# Mutating a nanobody against PqqD

The target was coenzyme PQQ synthesis protein D (PqqD) from Streptomycetaceae.

Target sequence: MRYRIATDVVWMADDGEVRLYDAGSGEFQTLNSTAAELWLLVSEGRTVDAVVTETVRRYALEDTAQAAVVARDVRDFLDSLAGQGLLLAADAPAPAPAPGPSA

Starting nanobody, numbered sequentially rather than by an antibody scheme: QVQLVETGGGLVQPGGSLRLSCTASGFSFNIANMHWVRQAPGKGLEWLSSINLLNGSTSYADSVKGRFTISRDNAKNTLYLQMNSLQPDDTAVYFCAREDLLSTSAGMDYWGQGTQVTVSS

Structure prediction before any mutation:
């Protein structure tokens, strides 16, 4: 599973955060320092699994149970961004330009 | 639904200790930045402490450094504030708050109802 940043979203890193403008909704939003870190890993083209793996590595989460709940929470957060149209699923080959989600 | 519920407040004598708890539900707790804030009678909000629940990094206001300790139990979705050497000017309502991962305004949009701490002889 891989996400890509939605084409209607303009963003910039700023002082450890990420500022977003979503042209679809017309809203400005801010990702806090933790969310910005995850966003930047997605922006590098990593799979969701690779984002999780890097997060566990960076913070030396040695407890398997702790790593598992962090992994769940990272996936849930990325899925919530996709539910808001800020990320799009990019794993599957598109047979044509995908219908619909630009609205 | 995001919920934050503070418990553990009460009346304590000067020099005493209390431990506050904040039980959280309805959000990605293990990657959140969490805060303790207090409001003394007739005063504004005072930030006390924060913890990044992903990396464990903590910060404290100078007024509480060395006396207060923020901690967590991620398995219980619970944030703690250990308060030692309490003095009468620590009397306040104590709130836990969540820093937004994504917001239209920077800051803390989710707050508990607060728990009263009274330090009096």
């Amino acid at each position: 599973m891989r996400y890509r940043i939605a084409t209607d979203v303009v963003w910039m890193a700023d002082d450890g955060e990420v500022r977003l403008y979503d042209a679809g909704s017309g809203e400005f939003q801010t990702l806090n320092s933790t969310a910005a870190e995850l966003w930047l890993l997605v922006s590098e083209g990593r799979t969701v699994d690779a984002v999780v793996t890097e997060t566990v590595r960076r913070y030396a989460l040695e407890d398997t149970a702790q790593a598992a709940v962090v992994a769940r929470d990272v996936r849930d957060f990325l899925d919530s961004l996709a539910g808001q149209g800020l990320l799009l699923a990019a794993d599957a080959p598109a047979p044509a330009p995908a219908p619909g989600p630009s609205a | 639904q995001v919920q934050l519920v503070e418990t553990g407040g009460g009346l304590v004598q000067p020099g005493g200790s209390l431990r506050l708890s904040c039980t959280a539900s309805g959000f990605s707790f293990n990657i959140a930045n969490m805060h303790w804030v207090r409001q003394a009678p007739g005063k504004g909000l005072e930030w006390l402490s924060s913890i990044n629940l992903l990396n464990g990094s903590t910060s404290y206001a100078d007024s509480v450094k060395g006396r207060f300790t923020i901690s967590r139990d991620n398995a219980k979705n619970t944030l703690y504030l250990q308060m030692n050497s309490l003095q009468p000017d620590d009397t306040a309502v104590y709130f836990c708050a969540r820093e937004d991962l994504l917001s239209t305004s920077a800051g803390m949009d989710y707050w508990g109802q607060g728990t009263q701490v009274t330090v009096s002889s």

All structures and outcomes here were computed, and none was measured in an experiment.

## Asn55Gly

With Asn55Gly in CDR2, interaction with the target was predicted to be strongly disfavoured relative to the starting design, our initial reference. Asn55 had rested against target Tyr59, and with glycine the model could not place the nanobody reliably. Losing that contact, loosening the loop, or both may have been responsible.

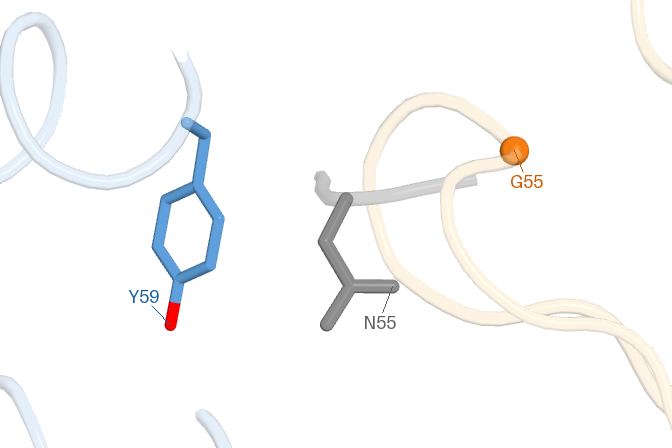
Asn55Gly laid onto the reference pose, with the old side chain in gray, the new residue in orange and target Tyr59 in blue. In every panel, a dashed line is a polar contact in that particular model; only those that persist from model to model count as bonds in the text.

## Leu102Ala

Our model suggested that Leu102Ala in CDR3 hindered recognition of the target. Leucine had lain against target Gln29 and Leu31, whereas alanine only grazed that strand. A methyl group was probably too short to cover the surface, and the reference stayed unchanged.

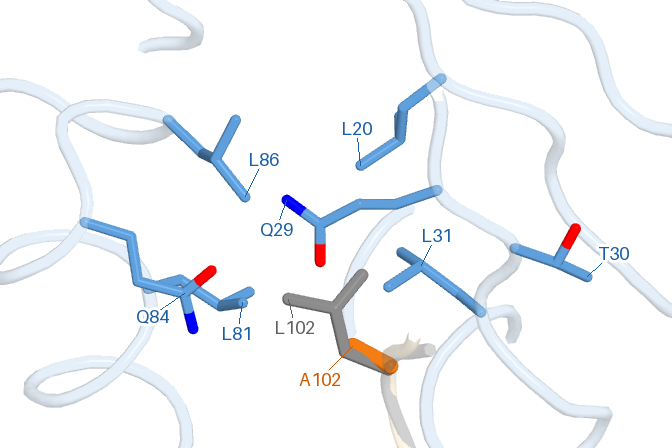
Leu102Ala with target Gln29, Thr30, Leu31 and nearby residues.

## Asp100Ala

The Asp100Ala variant was predicted to associate more readily than the reference, and replaced it. This CDR3 position hydrogen-bonded to target Asn32 through its backbone both before and after, so the contacts did not explain the gain. One possibility is that shedding a negative charge helped against an acidic target.

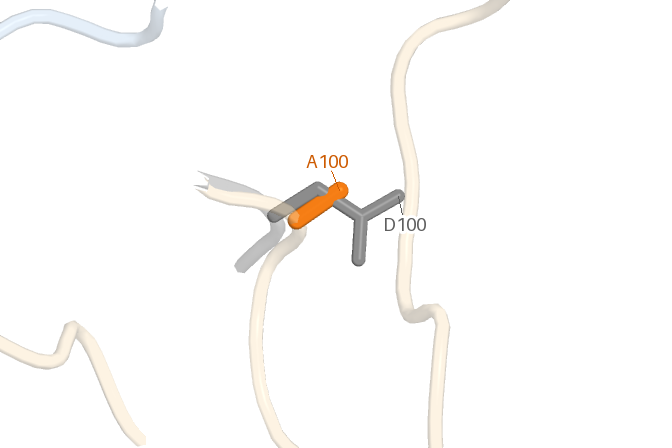
Asp100Ala, with no target residue close enough to be drawn.

## Leu53Ala

Under Leu53Ala in CDR2, the modelled interaction was strongly disfavoured, and the mutation was dropped. Leucine had made no consistent target contact, while alanine brushed target Tyr59 in a different binding pose. The leucine may have mattered indirectly, by shaping its loop or restricting how the nanobody could sit.

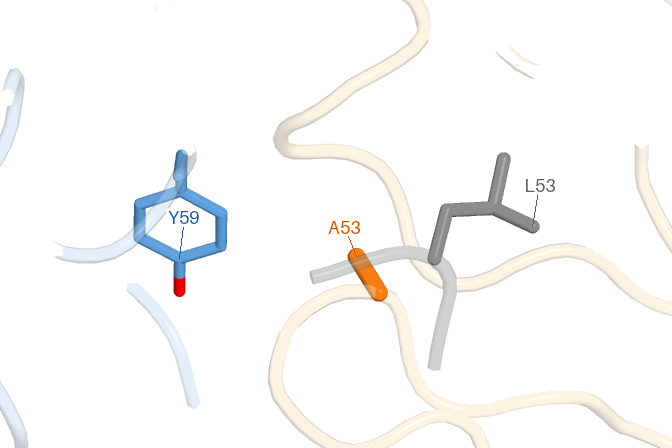
Leu53Ala near target Tyr59, with the old binder laid onto the new pose.

## Asn52Arg

Our model suggested that Asn52Arg in CDR2 enhanced recognition, and it joined Ala100 in the reference. Asparagine had hydrogen-bonded to target Thr34. Arginine kept a hydrogen bond there, leaned against the same threonine and formed a salt bridge with target Glu37. A long, positive side chain plausibly suited this acidic spot on the helix.

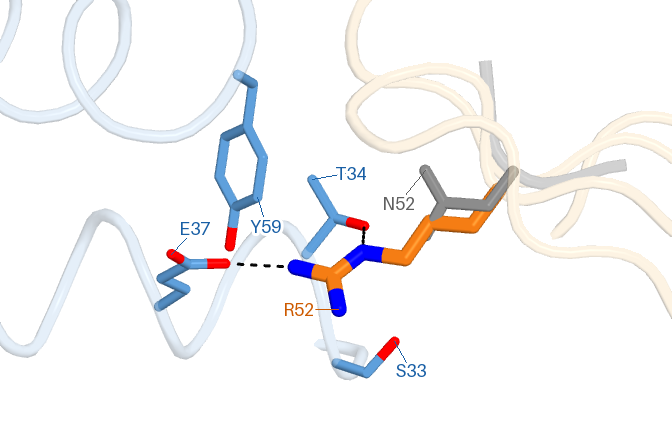
Asn52Arg with target Ser33, Thr34, Glu37 and Tyr59.

## Glu99Met

The Glu99Met variant was predicted to associate far less readily than the reference, so glutamate stayed. This CDR3 residue had hydrogen-bonded to target Asn32, and with methionine no dependable pose emerged. In the starting design Glu99 had sat near the like charge of target Glu17, but its polar contact seemed to be worth more than any relief from repulsion.

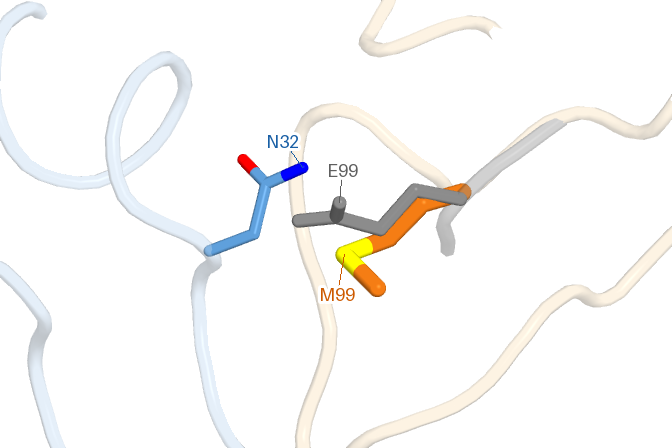
Glu99Met near target Asn32, with the variant laid onto the reference pose.

## Leu102Ala with Arg52 and Ala100 present

With Leu102Ala on the updated reference, interaction was predicted to be strongly disfavoured. Leucine had now contacted target Leu86 as well as Gln29 and Leu31, while alanine again only skimmed the strand. Binder Leu54 also lost its contact with target Val70. Leucine was retained, with further evidence that this site needed hydrophobic bulk.

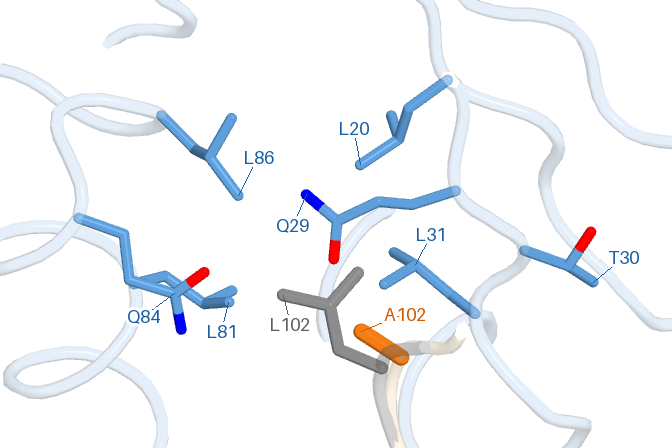
Leu102Ala among target residues including Gln29, Leu31 and Leu86.

## Leu53Ala with Arg52 and Ala100 present

Our model suggested that Leu53Ala greatly hindered recognition in this background too, and it was not kept. Alanine settled against target Tyr59, where leucine had lacked a steady partner, but the pose changed again. The local contact apparently did not make up for the rearrangement.

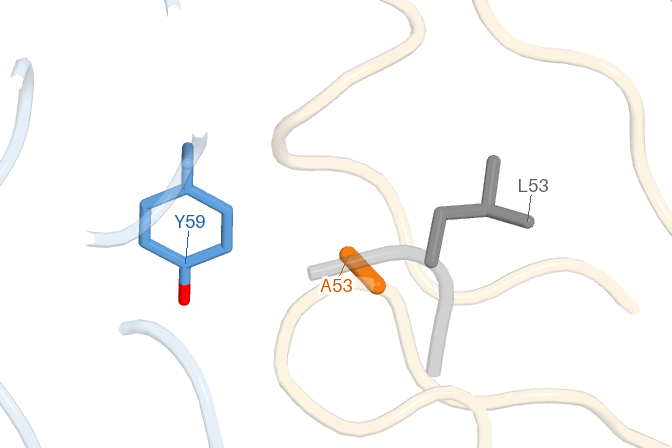
Leu53Ala and target Tyr59, with the old binder superimposed on the new pose.

## Leu101Asn

The Leu101Asn variant was expected to associate far less readily than the reference, and was discarded. This CDR3 leucine had sat against target Ala35 and Phe77 while pairing its backbone with that of target Asn32. Asparagine kept the pairing and the Phe77 contact and added a hydrogen bond to Asn32, but lost Ala35.

Elsewhere, binder Asn30 lost its hydrogen bonds to target Asp73, and binder Leu54 left target Val70. An amide was probably a poor match for this nonpolar patch, even with an extra bond.

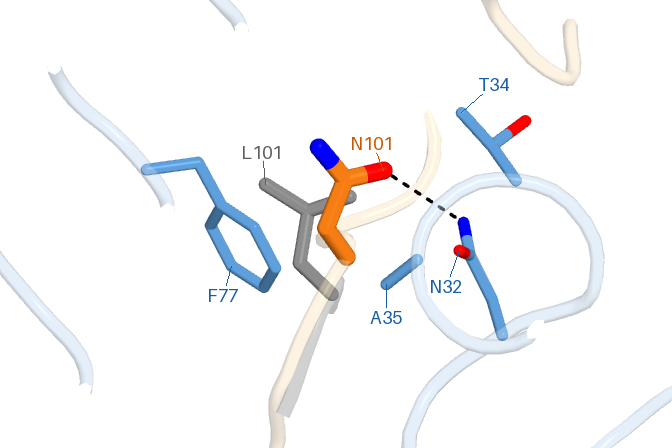
Leu101Asn with target Asn32, Thr34, Ala35 and Phe77.

## Arg52Gln

Under Arg52Gln, the predicted interaction was essentially unaffected, and arginine stayed. Glutamine made only glancing contact with target Ser33 and Thr34, giving up both the hydrogen bond and the salt bridge to target Glu37. The contacts did not explain the tie, which cast doubt on the salt bridge as the reason Asn52Arg had helped.

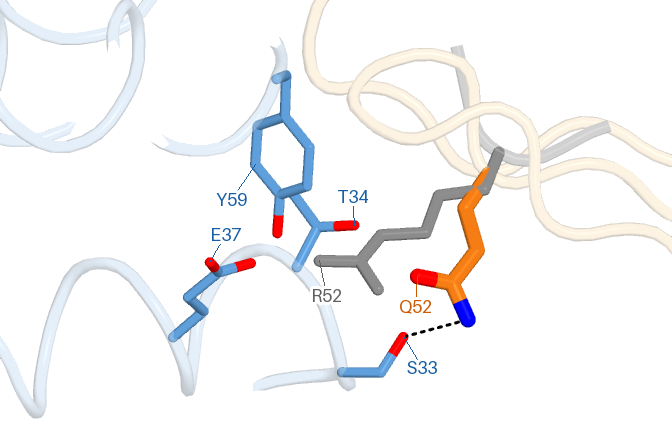
Arg52Gln with target Ser33, Thr34, Glu37 and Tyr59.

## Leu54Lys

Our model suggested that Leu54Lys in CDR2 hindered recognition, so leucine was kept. It had nestled among target Thr34, Thr55, Tyr59 and Val70, of which lysine retained only Tyr59. The pose shifted: binder Ser28 gained contacts with target Val70 and Asp73, while binder Asn30 lost its hydrogen bonds to Asp73 and binder Ile31 moved off it. The cost of burying a charge may have driven the shift.

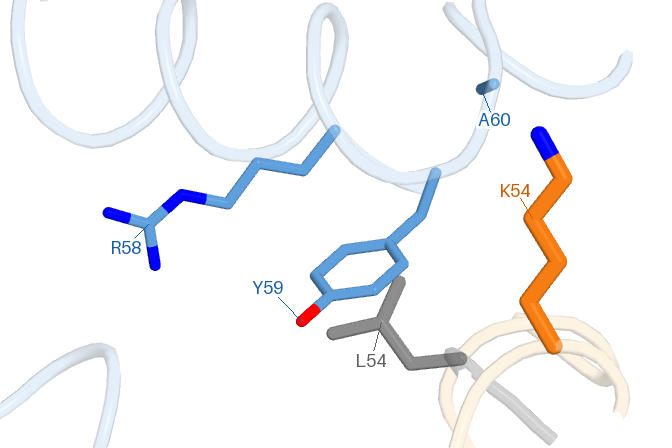
Leu54Lys near target Arg58, Tyr59 and Ala60, with the old binder laid onto the new pose.

## Asn30Val and Leu53Ala

The variant combining Asn30Val and Leu53Ala was predicted to associate more readily than the reference, and both mutations were carried forward. In CDR1, Asn30 had contacted target Val69 and hydrogen-bonded to Asp73, whereas valine lay against target Leu61 and Gln66. Binder Ala53 gained a contact with target Tyr59.

Binder Ser28 picked up contact with target Val70 and hydrogen bonds to Asp73 and the Val69 backbone. In exchange, binder Ile31 left target Asp73 and Phe77, and binder Asn33 lost its bond to target Thr34. Since Leu53Ala alone had fared badly twice, its effect seemed to depend on position 30. Asn30Val was never tried alone, so the gain belonged to the pair.

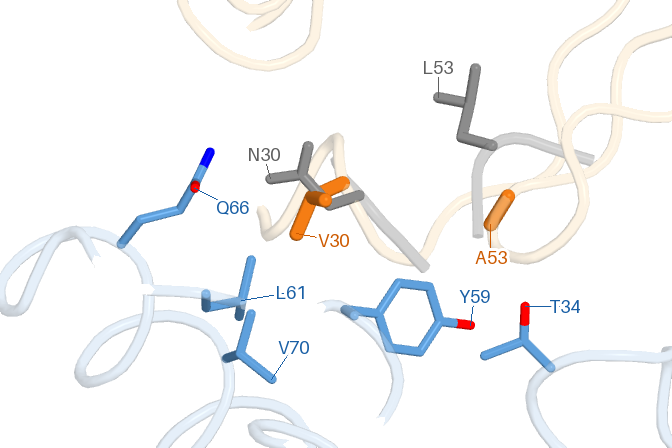
Asn30Val and Leu53Ala near target Tyr59, Leu61 and Gln66, with the old binder laid onto the new pose.

## Leu102Phe and Thr104Asp

With Leu102Phe and Thr104Asp together in CDR3, the computed interaction was strongly disfavoured, and neither was kept. Leu102 had contacted target Gln29, Leu31 and Phe77. Phenylalanine kept Phe77 but left the strand for the target's helical residues Thr34, Leu38, Asp73 and Val74. Binder position 104 made only marginal contact either way. The ring may have been too bulky or the negative charge unwelcome, but this variant could not separate the two.

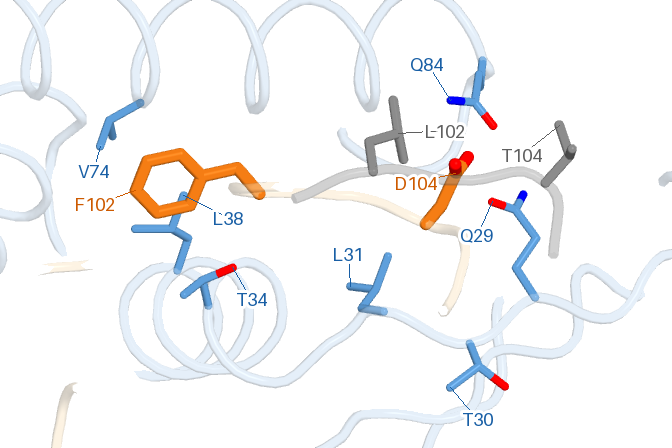
Leu102Phe and Thr104Asp near target Gln29, Leu31, Thr34, Leu38 and Val74, with the old binder laid onto the new pose.

## Met108Leu

Our model suggested that Met108Leu did not appreciably affect recognition, and methionine stayed. Neither residue at this CDR3 position made lasting contact with the target, although binder Thr104 gained one with target Gln29. That was consistent with a conservative swap outside the interface.

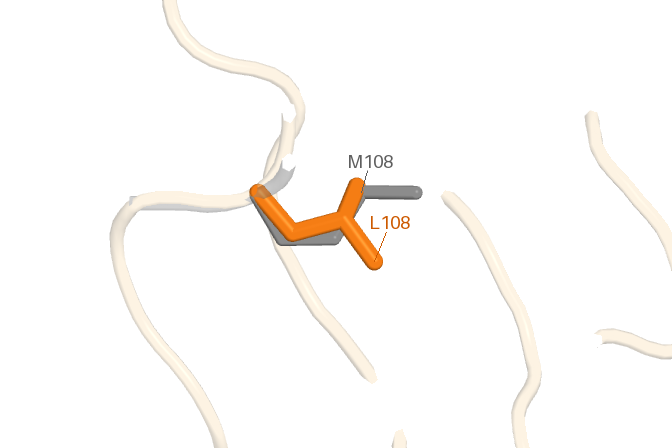
Met108Leu, with no target residue near enough to be shown.

## Val30Thr

The Val30Thr variant was predicted to associate far less readily than the reference, so valine remained. Threonine kept the contact with target Leu61, reached Tyr59 and hydrogen-bonded to Gln66, while binder Ala53 lost its own contact with Tyr59. Because threonine is close to valine in shape, the result suggested that a hydroxyl suited this site less well than a methyl group.

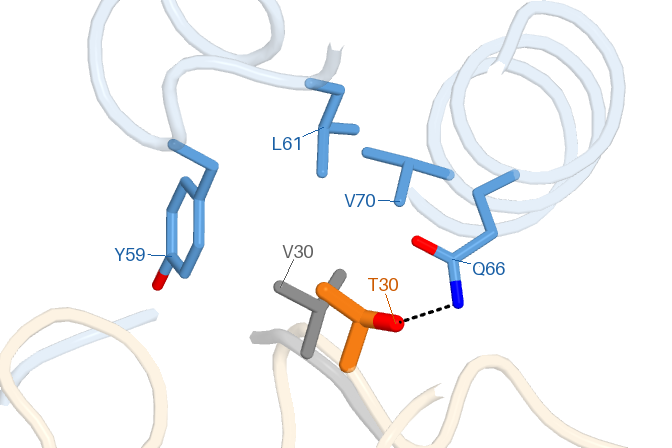
Val30Thr with target Tyr59, Leu61, Gln66 and Val70.

## Ser28Thr

Under Ser28Thr in CDR1, the modelled interaction was about unchanged, and the reference stood. Serine had contacted target Val70 and Asp73, with hydrogen bonds to Asp73 and the backbones of Val69 and Val70. Threonine rested on Val69 and kept a bond to Asp73. Binder Val30 and Asn74 lost contact with target Gln66, while binder Arg52 gained a bond to the backbone of target Asp15. Serine's full hydrogen-bond network therefore looked dispensable.

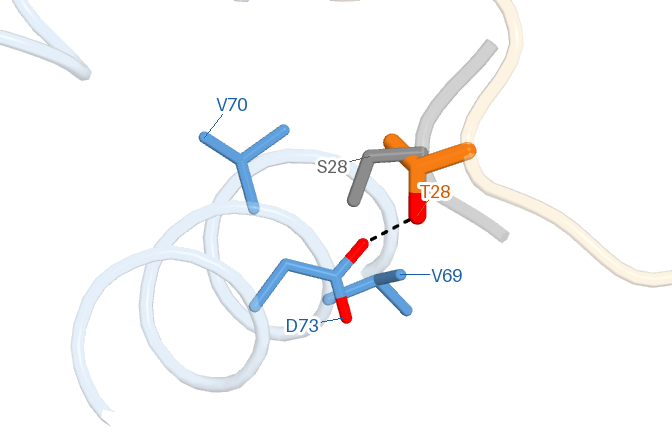
Ser28Thr with target Val69, Val70 and Asp73.

## Leu102Tyr

Our model suggested that Leu102Tyr greatly hindered recognition, and it was rejected. Tyrosine kept leucine's contacts with target Gln29, Leu31 and Phe77 and added hydrogen bonds to Ser80 and Gln84. Further away, binder Val30 traded target Gln66 for Tyr59. These contacts did not account for so large a drop, though a rigid, polar ring may have fitted poorly in a space suited to leucine.

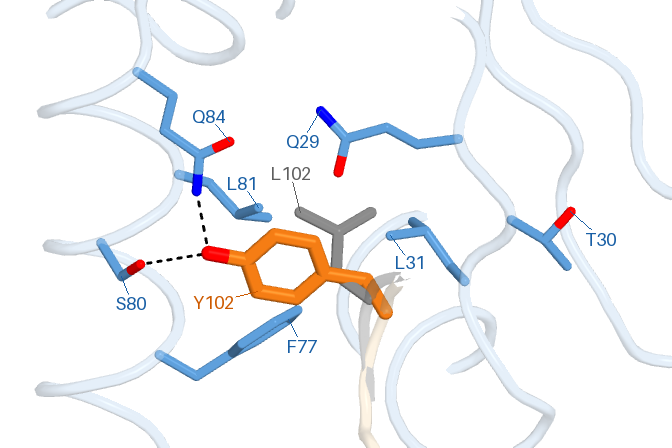
Leu102Tyr with target Gln29, Leu31, Phe77, Ser80 and Gln84.

## Val30Asn and Ser103Thr

The variant with Val30Asn and Ser103Thr was expected to associate far less readily than the reference, and neither mutation was adopted. Asparagine stayed against target Leu61 and hydrogen-bonded to Gln66 and the Tyr59 backbone. In CDR3, Ser103 had paired backbone to backbone with target Thr30, whereas threonine paired with Asn32, against which binder Glu99 no longer rested. Polarity at position 30, as suspected for Val30Thr, or the altered pairing could have caused the loss.

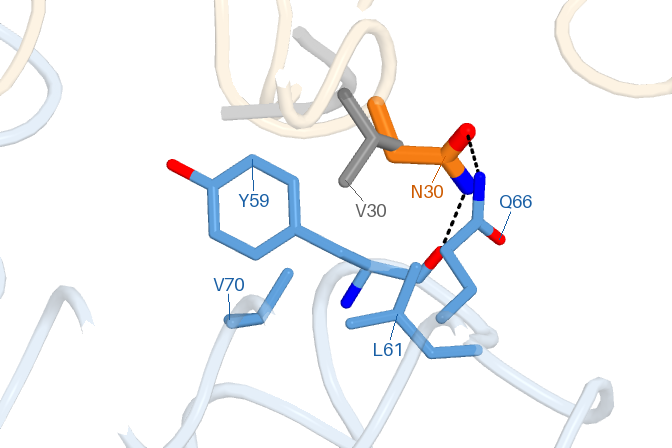
The Val30Asn mutation with target Tyr59, Leu61, Gln66 and Val70.

## Ser28Ala

With Ser28Ala, interaction was predicted to be favoured, and this variant became the reference. Alanine gave up the hydroxyl's hydrogen bonds but kept the backbone bond to target Asp73 and fitted against Val69, Val70 and Asp73. Binder Gly26 gained a backbone bond to target Arg72, while binder Val30 lost target Gln66. A small nonpolar group probably suited the valines on this helix, without the cost of stripping water from a hydroxyl.

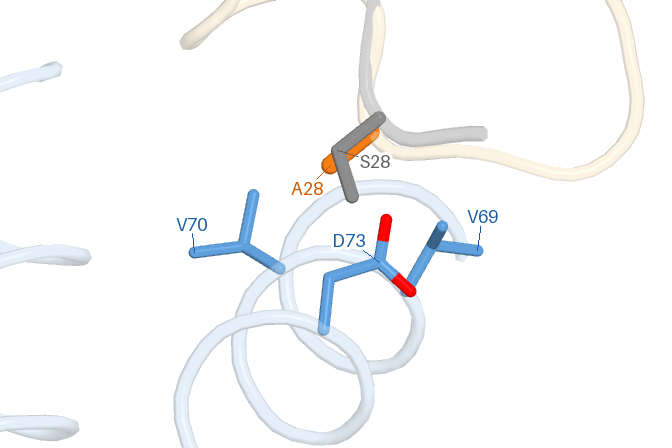
Ser28Ala with target Val69, Val70 and Asp73.

## Ser28Ala, Asn30Val, Asn52Arg, Leu53Ala and Asp100Ala together

The best design carried these five mutations. It was predicted to bind far better than the starting nanobody, with a confidently modelled interface.

Final sequence: QVQLVETGGGLVQPGGSLRLSCTASGFAFVIANMHWVRQAPGKGLEWLSSIRALNGSTSYADSVKGRFTISRDNAKNTLYLQMNSLQPDDTAVYFCAREALLSTSAGMDYWGQGTQVTVSS

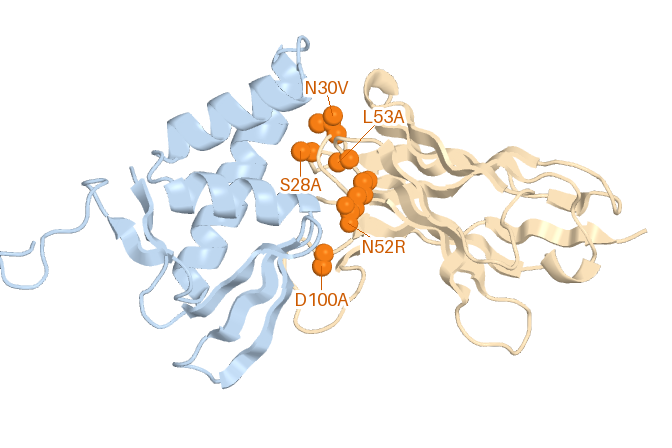
The whole final complex, with the target in pale blue, the binder in pale orange and side chains that differ from the start as orange spheres.

## What the predictions favoured against PqqD

In CDR3, the predictions favoured backbone pairing of binder Leu101 and Ser103 with target Asn32 and Thr30, supported by Glu99's hydrogen bond to Asn32. Leucine was preferred at both 101 and 102, covering the patch around target Leu31, Ala35 and Phe77. Alanine did better than aspartate at binder position 100.

In CDR1 and CDR2, they favoured mostly nonpolar contacts: Ala28 against target Val69 and Val70, Val30 against target Leu61, and Ala53 and Leu54 against target Tyr59, which the unmutated binder Ile31 also touched. Arginine and glutamine did about equally well at binder position 52, and the arginine's salt bridge was absent from the final interface.

The binder changes to avoid, on these predictions, were glycine at 55, methionine at 99, lysine at 54, asparagine at 101, alanine or tyrosine at 102, and Ala53 without Val30. Extra hydrogen bonds were a poor guide, since polar replacements at 30, 101 and 102 all formed them and were all predicted to bind much worse.